# Designing a nanobody against a YciI family protein

The target is a YciI family protein from Acidobacteriaceae, and the sequence used may represent a single domain. The binder is a nanobody (VHH), numbered sequentially along its chain.

Target sequence: MSSSSPKRPDVPRNLKPYFLCLLKKGPRWNITEGNEDLMPKYLAWLRSETEARRILFAGPVTDRGDIIGIAVLAADTADEASAIADANPGIESGHFLAELHPCFLPALDGVKVEY

Starting nanobody: QVQLVESGGGLVQAGGSLRLSCAVSGRGFSRLDSGWFRQAPGKEREFVATIDAVDGSTLYADSVKGRFTISRDTAKNMVFLQMNSLKIEDTALYYCAVGIPWFDIRFVSKATFDYWGQGTQVTVSS

Computed backbone of the complex, before any changes:
């Protein structure tokens, strides 16, 4: 059996397809009115998506640049990834934008987020 | 993992001053937002002040602007609240809090603070 041929010994064998989501400042980023419920809604949404395993992990990017957060999405297609991202309350409100990138990463089945 | 202990509360006459201190244990304090909240009997816990972990900018509740000053000492893992020109309505249990700096200071709320102290009582008498 010639998987024996070590054709690329330095390539990880467990890369799987995911989407990288870069959360960015949206057009309404500087709007302060009506923001009181945004963070609770966002964090609740993030937990719900993480428990459903549609988001494998996520977190803020804290350098105060244009990228404000990162998430890895368990999606096979761009349409699936967009459906996950578009349900973000901050994207719905215009405070955030999602920039989605297909990627391959080592299998993330074992990553746990604790609540 | 992170523990907070407030001190400096007490009884003070209206017009007086107090300085609250909060000792924060654990790693990463310099990377966390810090804030003060307060709760009077029968009322919800309300925001008082916060200081941004990244740029040190501050935000205050309208009711305390110009009278209270939040500060921090990252080398000593301390958060402070200088309270001047105290009013009877400032009477409350004051809580120190730290949390992940999810976004900039405008998004700060009770929901963004992960660790809380037990509170220190401030009582302002006439």
């Amino acid at each position: 059996m010639s998987s024996s041929s070590p054709k690329r010994p330095d390539v990880p064998r467990n890369l799987k397809p995911y989407f990288l989501c870069l959360l960015k400042k949206g057009p309404r980023w500087n709007i302060t009115e009506g923001n009181e419920d945004l963070m609770p809604k966002y964090l609740a949404w993030l937990r719900s998506e993480t428990e459903a395993r549609r988001i494998l992990f996520a977190g803020p990017v804290t350098d105060r640049g244009d990228i404000i957060g990162i998430a890895v999405l368990a999606a096979d297609t761009a349409d699936e990834a967009s459906a996950i991202a578009d349900a973000n309350p901050g994207i719905e409100s215009g405070h955030f934008l999602a920039e989605l990138h297909p990627c391959f990463l080592p299998a993330l089945d074992g990553v746990k987020v604790e609540y | 993992q992170v523990q907070l202990v407030e001190s400096g509360g007490g009884l003070v006459q209206a017009g007086g001053s107090l300085r609250l201190s909060c000792a924060v244990s654990g790693r990463g304090f310099s990377r966390l937002d810090s804030g003060w909240f307060r709760q009077a009997p029968g009322k919800e816990r309300e925001f008082v002040a916060t200081i941004d972990a990244v740029d040190g900018s501050t935000l205050y509740a309208d009711s305390v602007k110009g009278r209270f000053t939040i500060s921090r000492d990252t080398a000593k893992n301390m958060v402070f609240l200088q309270m001047n020109s105290l009013k009877i309505e400032d009477t409350a249990l004051y809580y120190c809090a730290v949390g992940i700096p999810w976004f900039d200071i405008r998004f700060v709320s009770k929901a963004t603070f992960d660790y809380w102290g037990q509170g220190t009582q401030v009582t302002v008498s006439s």

The site combines a helical face of the target (Leu38 to Leu46), strand residues including Leu23, Pro60 and Ile68, and loops bearing Trp29, Thr32 and Arg64. The starting binder meets it mainly through CDR3, with CDR2 beside target Arg64.

All structures and binding outcomes here come from computational prediction, not measurement. Each variant carries replacements in the binder and is compared with the incumbent, the best design so far.

## CDR3 beside the target's helical face and loops

Engineered into the starting design, Ser109 to Asn and Asp114 to Ala are predicted to tighten binding. In CDR3, Ser109 only grazes target Met39 and Pro40, whereas the larger Asn settles against Pro40. Position 114 has no steady contact in either form, and binder Phe107 loses target His95. The extra reach of Asn may help, but the replacements are not tested separately. This variant becomes the incumbent.

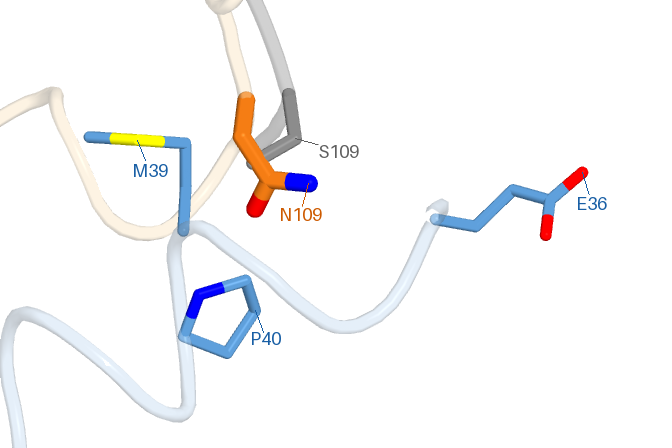
Ser109 to Asn near target Glu36, Met39 and Pro40, with the old side chain gray, the new one orange and target residues blue. These views use one predicted model apiece and draw its polar contacts as dashes; the discussion ignores those that don't recur across predictions.

The predicted outcome of Asp104 to Asn with Arg106 to Leu is a loss of binding. Arg106 donates a hydrogen bond to the backbone of target Trp29. Leu rests against Trp29 and Thr32 but has no side-chain donor, while Asn104 loses the light contacts of Asp. Binder Phe103 also gives up its backbone hydrogen bond to target Arg64, and Phe107 and Ala111 lose packing. Nonpolar contact at 106 seems insufficient compensation, and the incumbent stays.

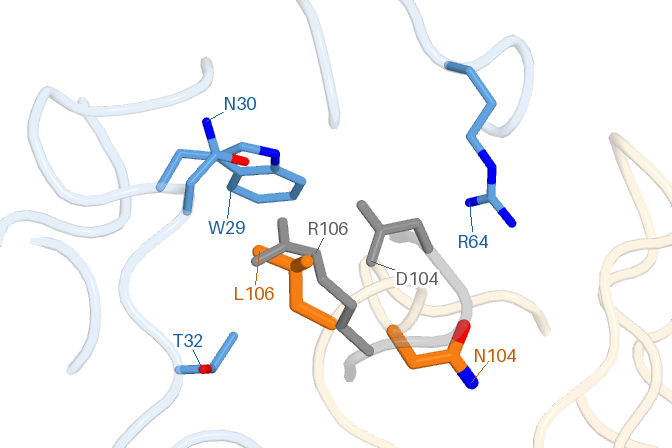
Arg106 to Leu and Asp104 to Asn, with target Trp29, Asn30, Thr32 and Arg64.

The variant combining Pro101 to Ser and Arg106 to Tyr shows a large loss in computed affinity. Ser trades the packing of Pro on target Thr62 for a hydrogen bond to Arg64. Tyr keeps target Thr32 but lacks the bond to the Trp29 backbone. Although binder Asp104 and Phe107 gain contacts, losing both that bond and the rigidity of proline may cost more. Neither replacement is kept.

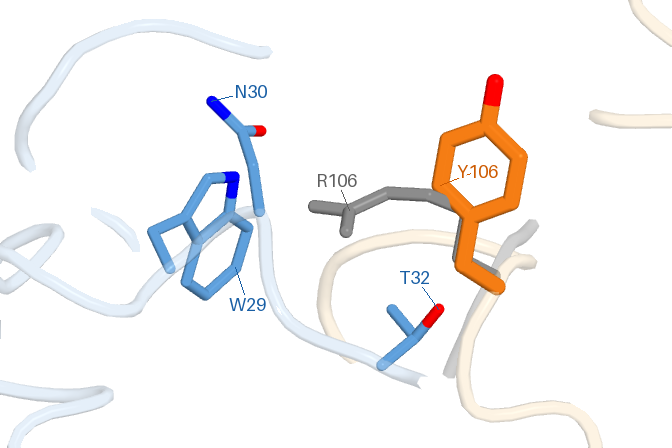
Arg106 to Tyr beside target Trp29, Asn30 and Thr32.

For Asp104 to Leu with Arg106 to Thr, the model reports impaired binding. Leu104 packs against target Trp29, but the short Thr106 only brushes Thr32 and makes no bond to the Trp29 backbone. Binder Phe107 shifts from target Trp29 to Thr32. The long reach and donor groups of Arg appear to suit this loop, and the incumbent is unchanged.

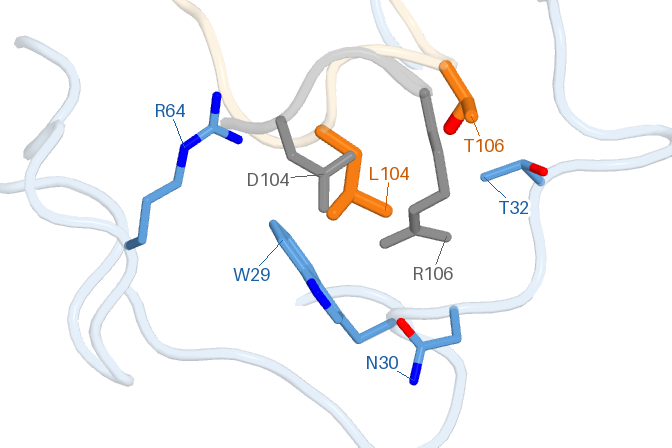
Arg106 to Thr and Asp104 to Leu, with target Trp29, Asn30, Thr32 and Arg64.

## The hydrophobic pocket and its rim

Introduced together, Asp52 to Trp and Phe103 to Asn are predicted to loosen binding greatly. In the incumbent, Asp52 of CDR2 forms a salt bridge with target Arg64, and Phe103 sits in a pocket of target Leu23, Trp29, Met39, Tyr42, Ile68 and Phe96. A small polar amide is a poor chemical match for that lining. However, the variant cannot be placed reliably on the target, so its contacts offer no explanation. It is discarded.

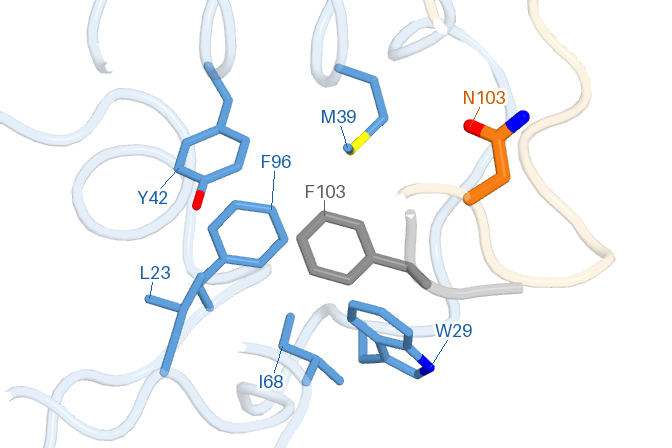
Phe103 to Asn among target Leu23, Trp29, Met39, Tyr42, Ile68 and Phe96.

The expected outcome of Ile100 to Pro with Phe107 to Tyr is a large gain in binding. Tyr107 keeps the packing of Phe on target Trp29 and Met39, adds Thr32 and Phe96, and hydrogen bonds to the Trp29 backbone. Binder Arg106 moves its own bond to target Asn30, while Trp102 loses Met39. Pro100 touches target Pro60 less than Ile does, but may stiffen CDR3. The hydroxyl plausibly anchors the ring, though either replacement could contribute. Both enter the incumbent.

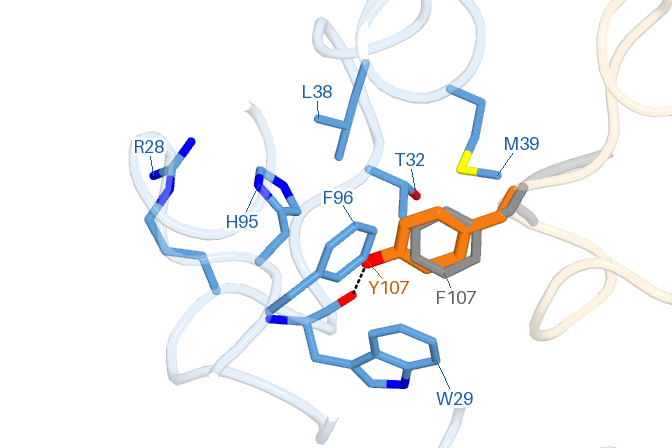
Phe107 to Tyr with target Arg28, Trp29, Thr32, Leu38, Met39, His95 and Phe96.

The variant with Asp52 to Ser, Val54 to Tyr and Phe103 to Tyr has much lower predicted affinity. In CDR2, Ser reduces the salt bridge with target Arg64 to a hydrogen bond, and Tyr54 lies against Asp63 and Arg64 instead of Thr62 and Arg64. Tyr103 retains the pocket contacts and bonds to target Tyr42, but binder Tyr107 loses target Phe96. Burying a hydroxyl may be costly, although the contacts do not clearly explain so large a decline. The incumbent stands.

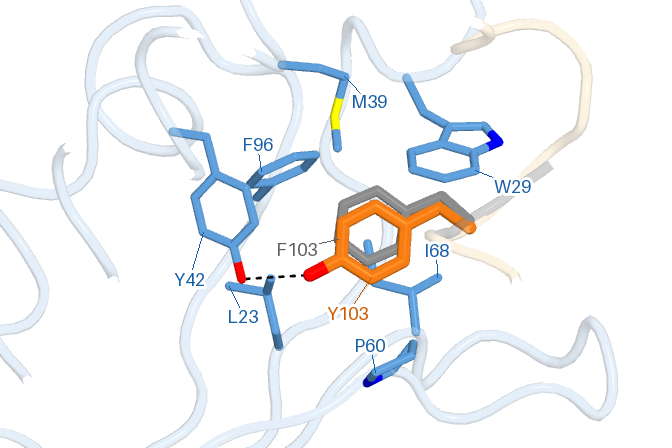
Phe103 to Tyr among target Leu23, Trp29, Met39, Tyr42, Pro60, Ile68 and Phe96.

## CDR3 along the target's Trp29 loop

For Arg106 to Gly with Asn109 to Glu, the model gives severely impaired binding. Gly abandons target Asn30 and Thr32, and Glu loses the light contacts of Asn with Glu36, Met39 and Pro40. Binder Tyr107 leaves target Trp29 and touches Glu36, while Phe103 loses its bond to Arg64. Added flexibility and a negative charge near target Glu36 could both unsettle CDR3. The variant is set aside.

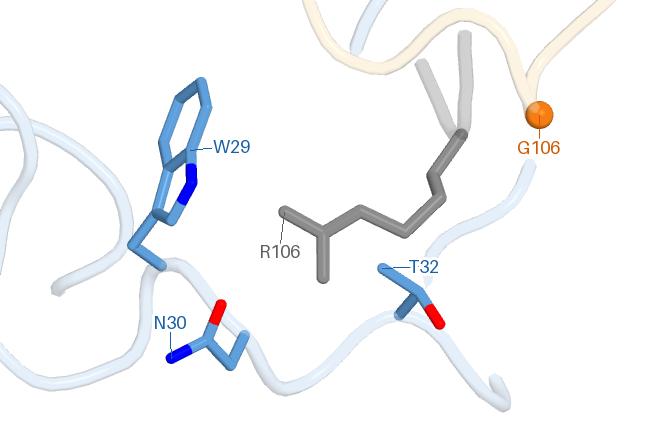
Arg106 to Gly beside target Trp29, Asn30 and Thr32.

Built into the incumbent, Arg106 to Pro, Tyr107 to Phe and Asn109 to Ser are expected to weaken binding sharply. Pro106 makes no steady contact, Phe107 merely skims target Met39, and Ser109 skims Pro40. The hydrogen bonds to target Asn30, Trp29 and Arg64 disappear. Removing neighbouring donors probably releases this stretch from the target loop, and nothing is carried forward.

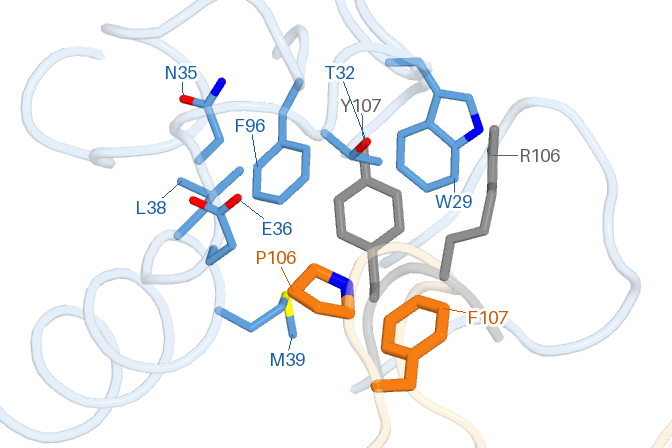
Tyr107 to Phe and Arg106 to Pro, with target Trp29, Thr32, Asn35, Glu36, Leu38, Met39 and Phe96.

## The pocket and the Arg64 edge

The computed outcome of Phe103 to Tyr with Asp104 to Leu is a large loss of binding. Here Tyr103 bonds to the backbone of target Val61 and keeps only Trp29 and Ile68 from the pocket. Leu104 loses the faint contacts of Asp, and binder Tyr107 loses packing on target Trp29 and Phe96. In both variants containing it, Tyr103 finds a polar partner, yet that apparently fails to repay disturbing the nonpolar core. The incumbent remains.

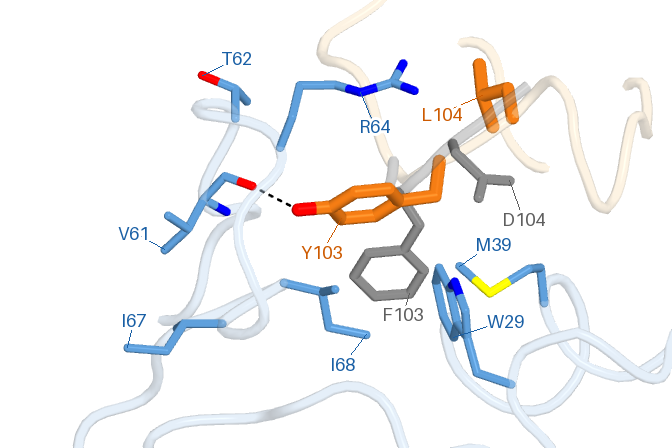
Phe103 to Tyr and Asp104 to Leu, with target Trp29, Met39, Val61, Thr62, Arg64, Ile67 and Ile68.

The variant carrying Asp52 to Gln, Phe103 to Leu and Asp104 to Leu falls steeply in predicted affinity. Gln52 loses the salt bridge to target Arg64, and Leu104 only grazes Met39. Leu103 reaches target Trp29, Ile68 and Phe96, but no longer Leu23, Met39 or Tyr42. It is suitably hydrophobic but seems too small to fill the pocket. These replacements are dropped.

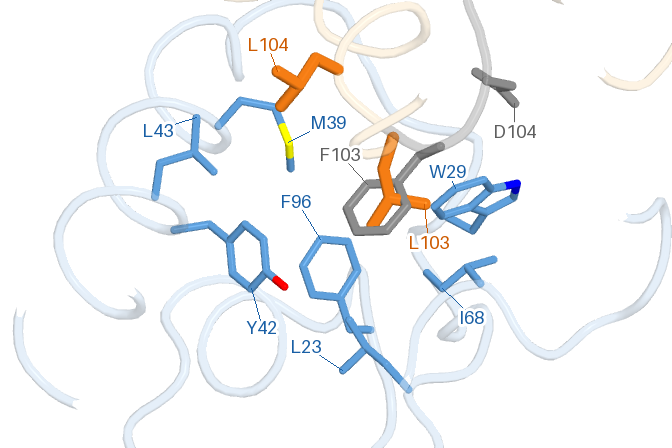
Phe103 to Leu and Asp104 to Leu, with target Leu23, Trp29, Met39, Tyr42, Leu43, Ile68 and Phe96.

For Asp33 to Asn in CDR1, with Asp52 to Trp and Ala53 to Pro in CDR2, the model reports improved binding. None of the new residues contacts the target steadily, and both the salt bridge and the Phe103 backbone bond to target Arg64 are lost. In CDR3, however, Trp102 regains target Met39, Phe103 adds Pro60, and Asp104 packs on Trp29. The benefit may come indirectly through loop shape. This variant becomes the incumbent, and its tolerance of Trp52 suggests that Asn103 was the greater problem in their earlier pairing.

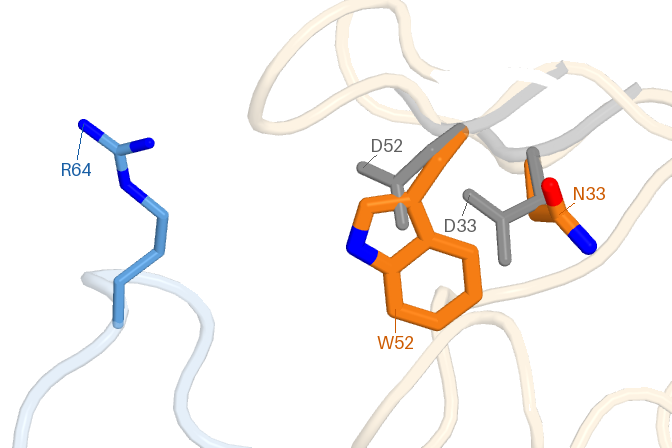
Asp52 to Trp and Asp33 to Asn, shown with target Arg64.

## The aromatic residues of CDR3 and their neighbours

Placed in the new incumbent, Asp104 to Gly, Tyr107 to Phe and Asn109 to Thr are predicted to loosen binding. Gly104 retains little contact with target Trp29. Phe107 packs broadly, adding target Leu38 and His95 while losing Thr32, but cannot bond to the Trp29 backbone. Thr109 lacks the bond that Asn now makes to the backbone of target Glu36. Packing alone seems not to replace these polar anchors, and the incumbent is retained.

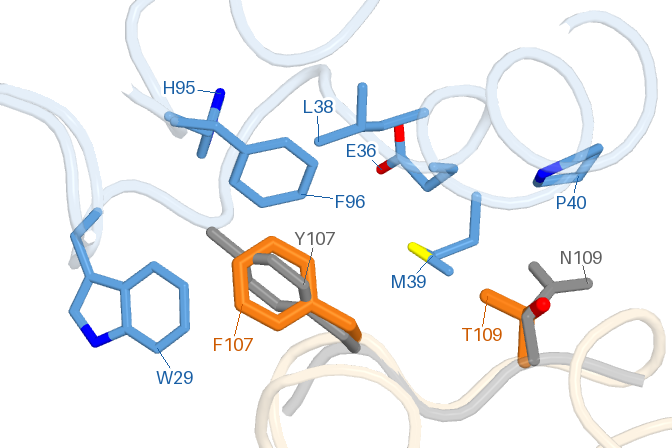
Tyr107 to Phe and Asn109 to Thr, with target Trp29, Glu36, Leu38, Met39, Pro40, His95 and Phe96.

The modelled outcome of Val54 to Ser with Phe103 to Leu is a large loss of binding. Ser54 keeps target Arg64 but loses Thr62, and Leu103 falls short of Leu23, Tyr42 and Pro60. Binder Asp55 gains a salt bridge with target Arg64, which apparently cannot offset an underfilled pocket and reduced CDR2 packing. The variant is not kept.

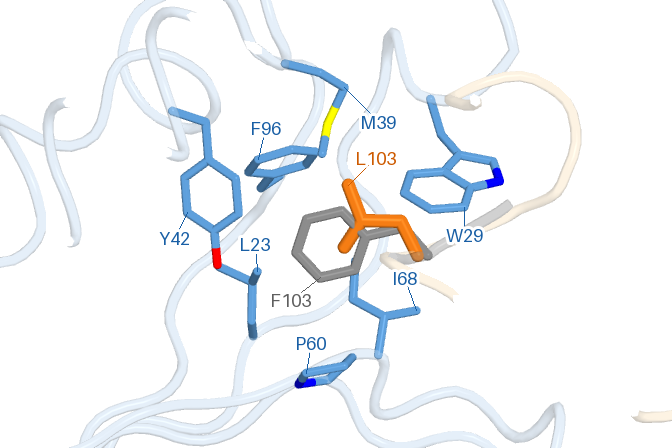
Phe103 to Leu among target Leu23, Trp29, Met39, Tyr42, Pro60, Ile68 and Phe96.

The variant pairing Trp102 to Tyr with Asn109 to Tyr has far lower computed affinity. Trp102 spans the target's helical face and the neighbouring strand, whereas Tyr keeps Met39, Tyr42, Leu43 and Pro60 but misses Leu46 and Gly59. Tyr109 packs on target Glu36 and Met39 without the backbone bond, and binder Phe103, Tyr107 and Thr112 each lose packing. The broader indole probably fits better, though Tyr109 may share the cost. The incumbent holds.

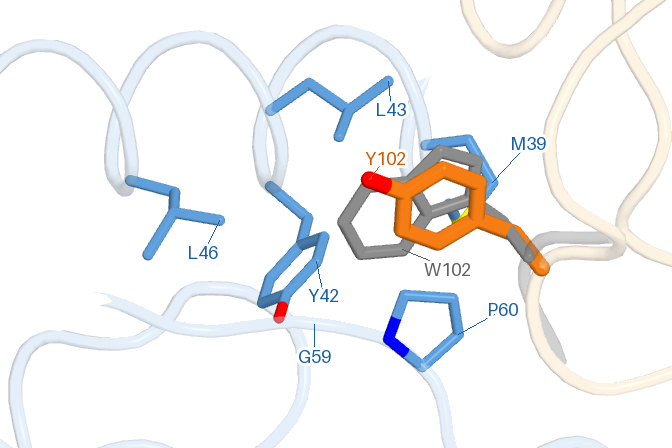
Trp102 to Tyr with target Met39, Tyr42, Leu43, Leu46, Gly59 and Pro60.

## What the target wants

The best design overall carries Asn33, Trp52, Pro53, Pro100, Tyr107, Asn109 and Ala114. Its interface is modelled with confidence, and it is predicted to bind far better than the start.

Final nanobody: QVQLVESGGGLVQAGGSLRLSCAVSGRGFSRLNSGWFRQAPGKEREFVATIWPVDGSTLYADSVKGRFTISRDTAKNMVFLQMNSLKIEDTALYYCAVGPPWFDIRYVNKATFAYWGQGTQVTVSS

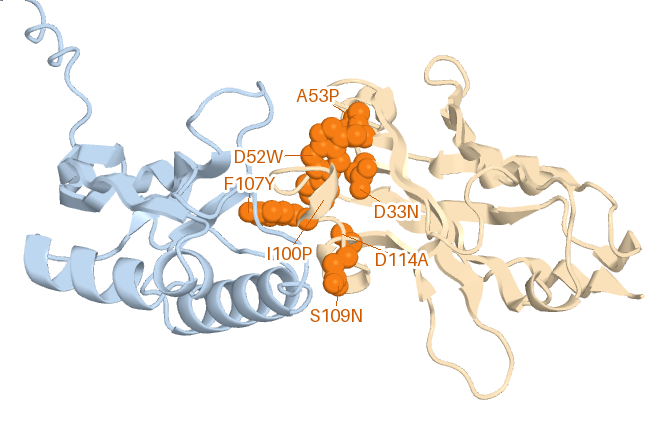
The final complex, with the target pale blue, the binder pale orange and side chains that differ from the start as orange spheres.

Because the replacements come in groups, preferences at single positions are inferences. The predictions favor an aromatic core in CDR3: Trp102 across the target's helical face and Phe103 in the hydrophobic pocket. Around it, they favor side chains that both pack and hydrogen bond, with binder Arg106 at target Asn30, Tyr107 at the Trp29 backbone and Asn109 at the Glu36 backbone. Binder Val54 and Pro101 supply compact nonpolar contact with target Thr62, while Ala111 and Thr112 rest on the helical face.

A salt bridge to target Arg64 appears dispensable. The changes to avoid, according to the predictions, are a smaller ring at binder position 102, a smaller or more polar residue at 103, and loss of the hydrogen bonds made by 106, 107 and 109.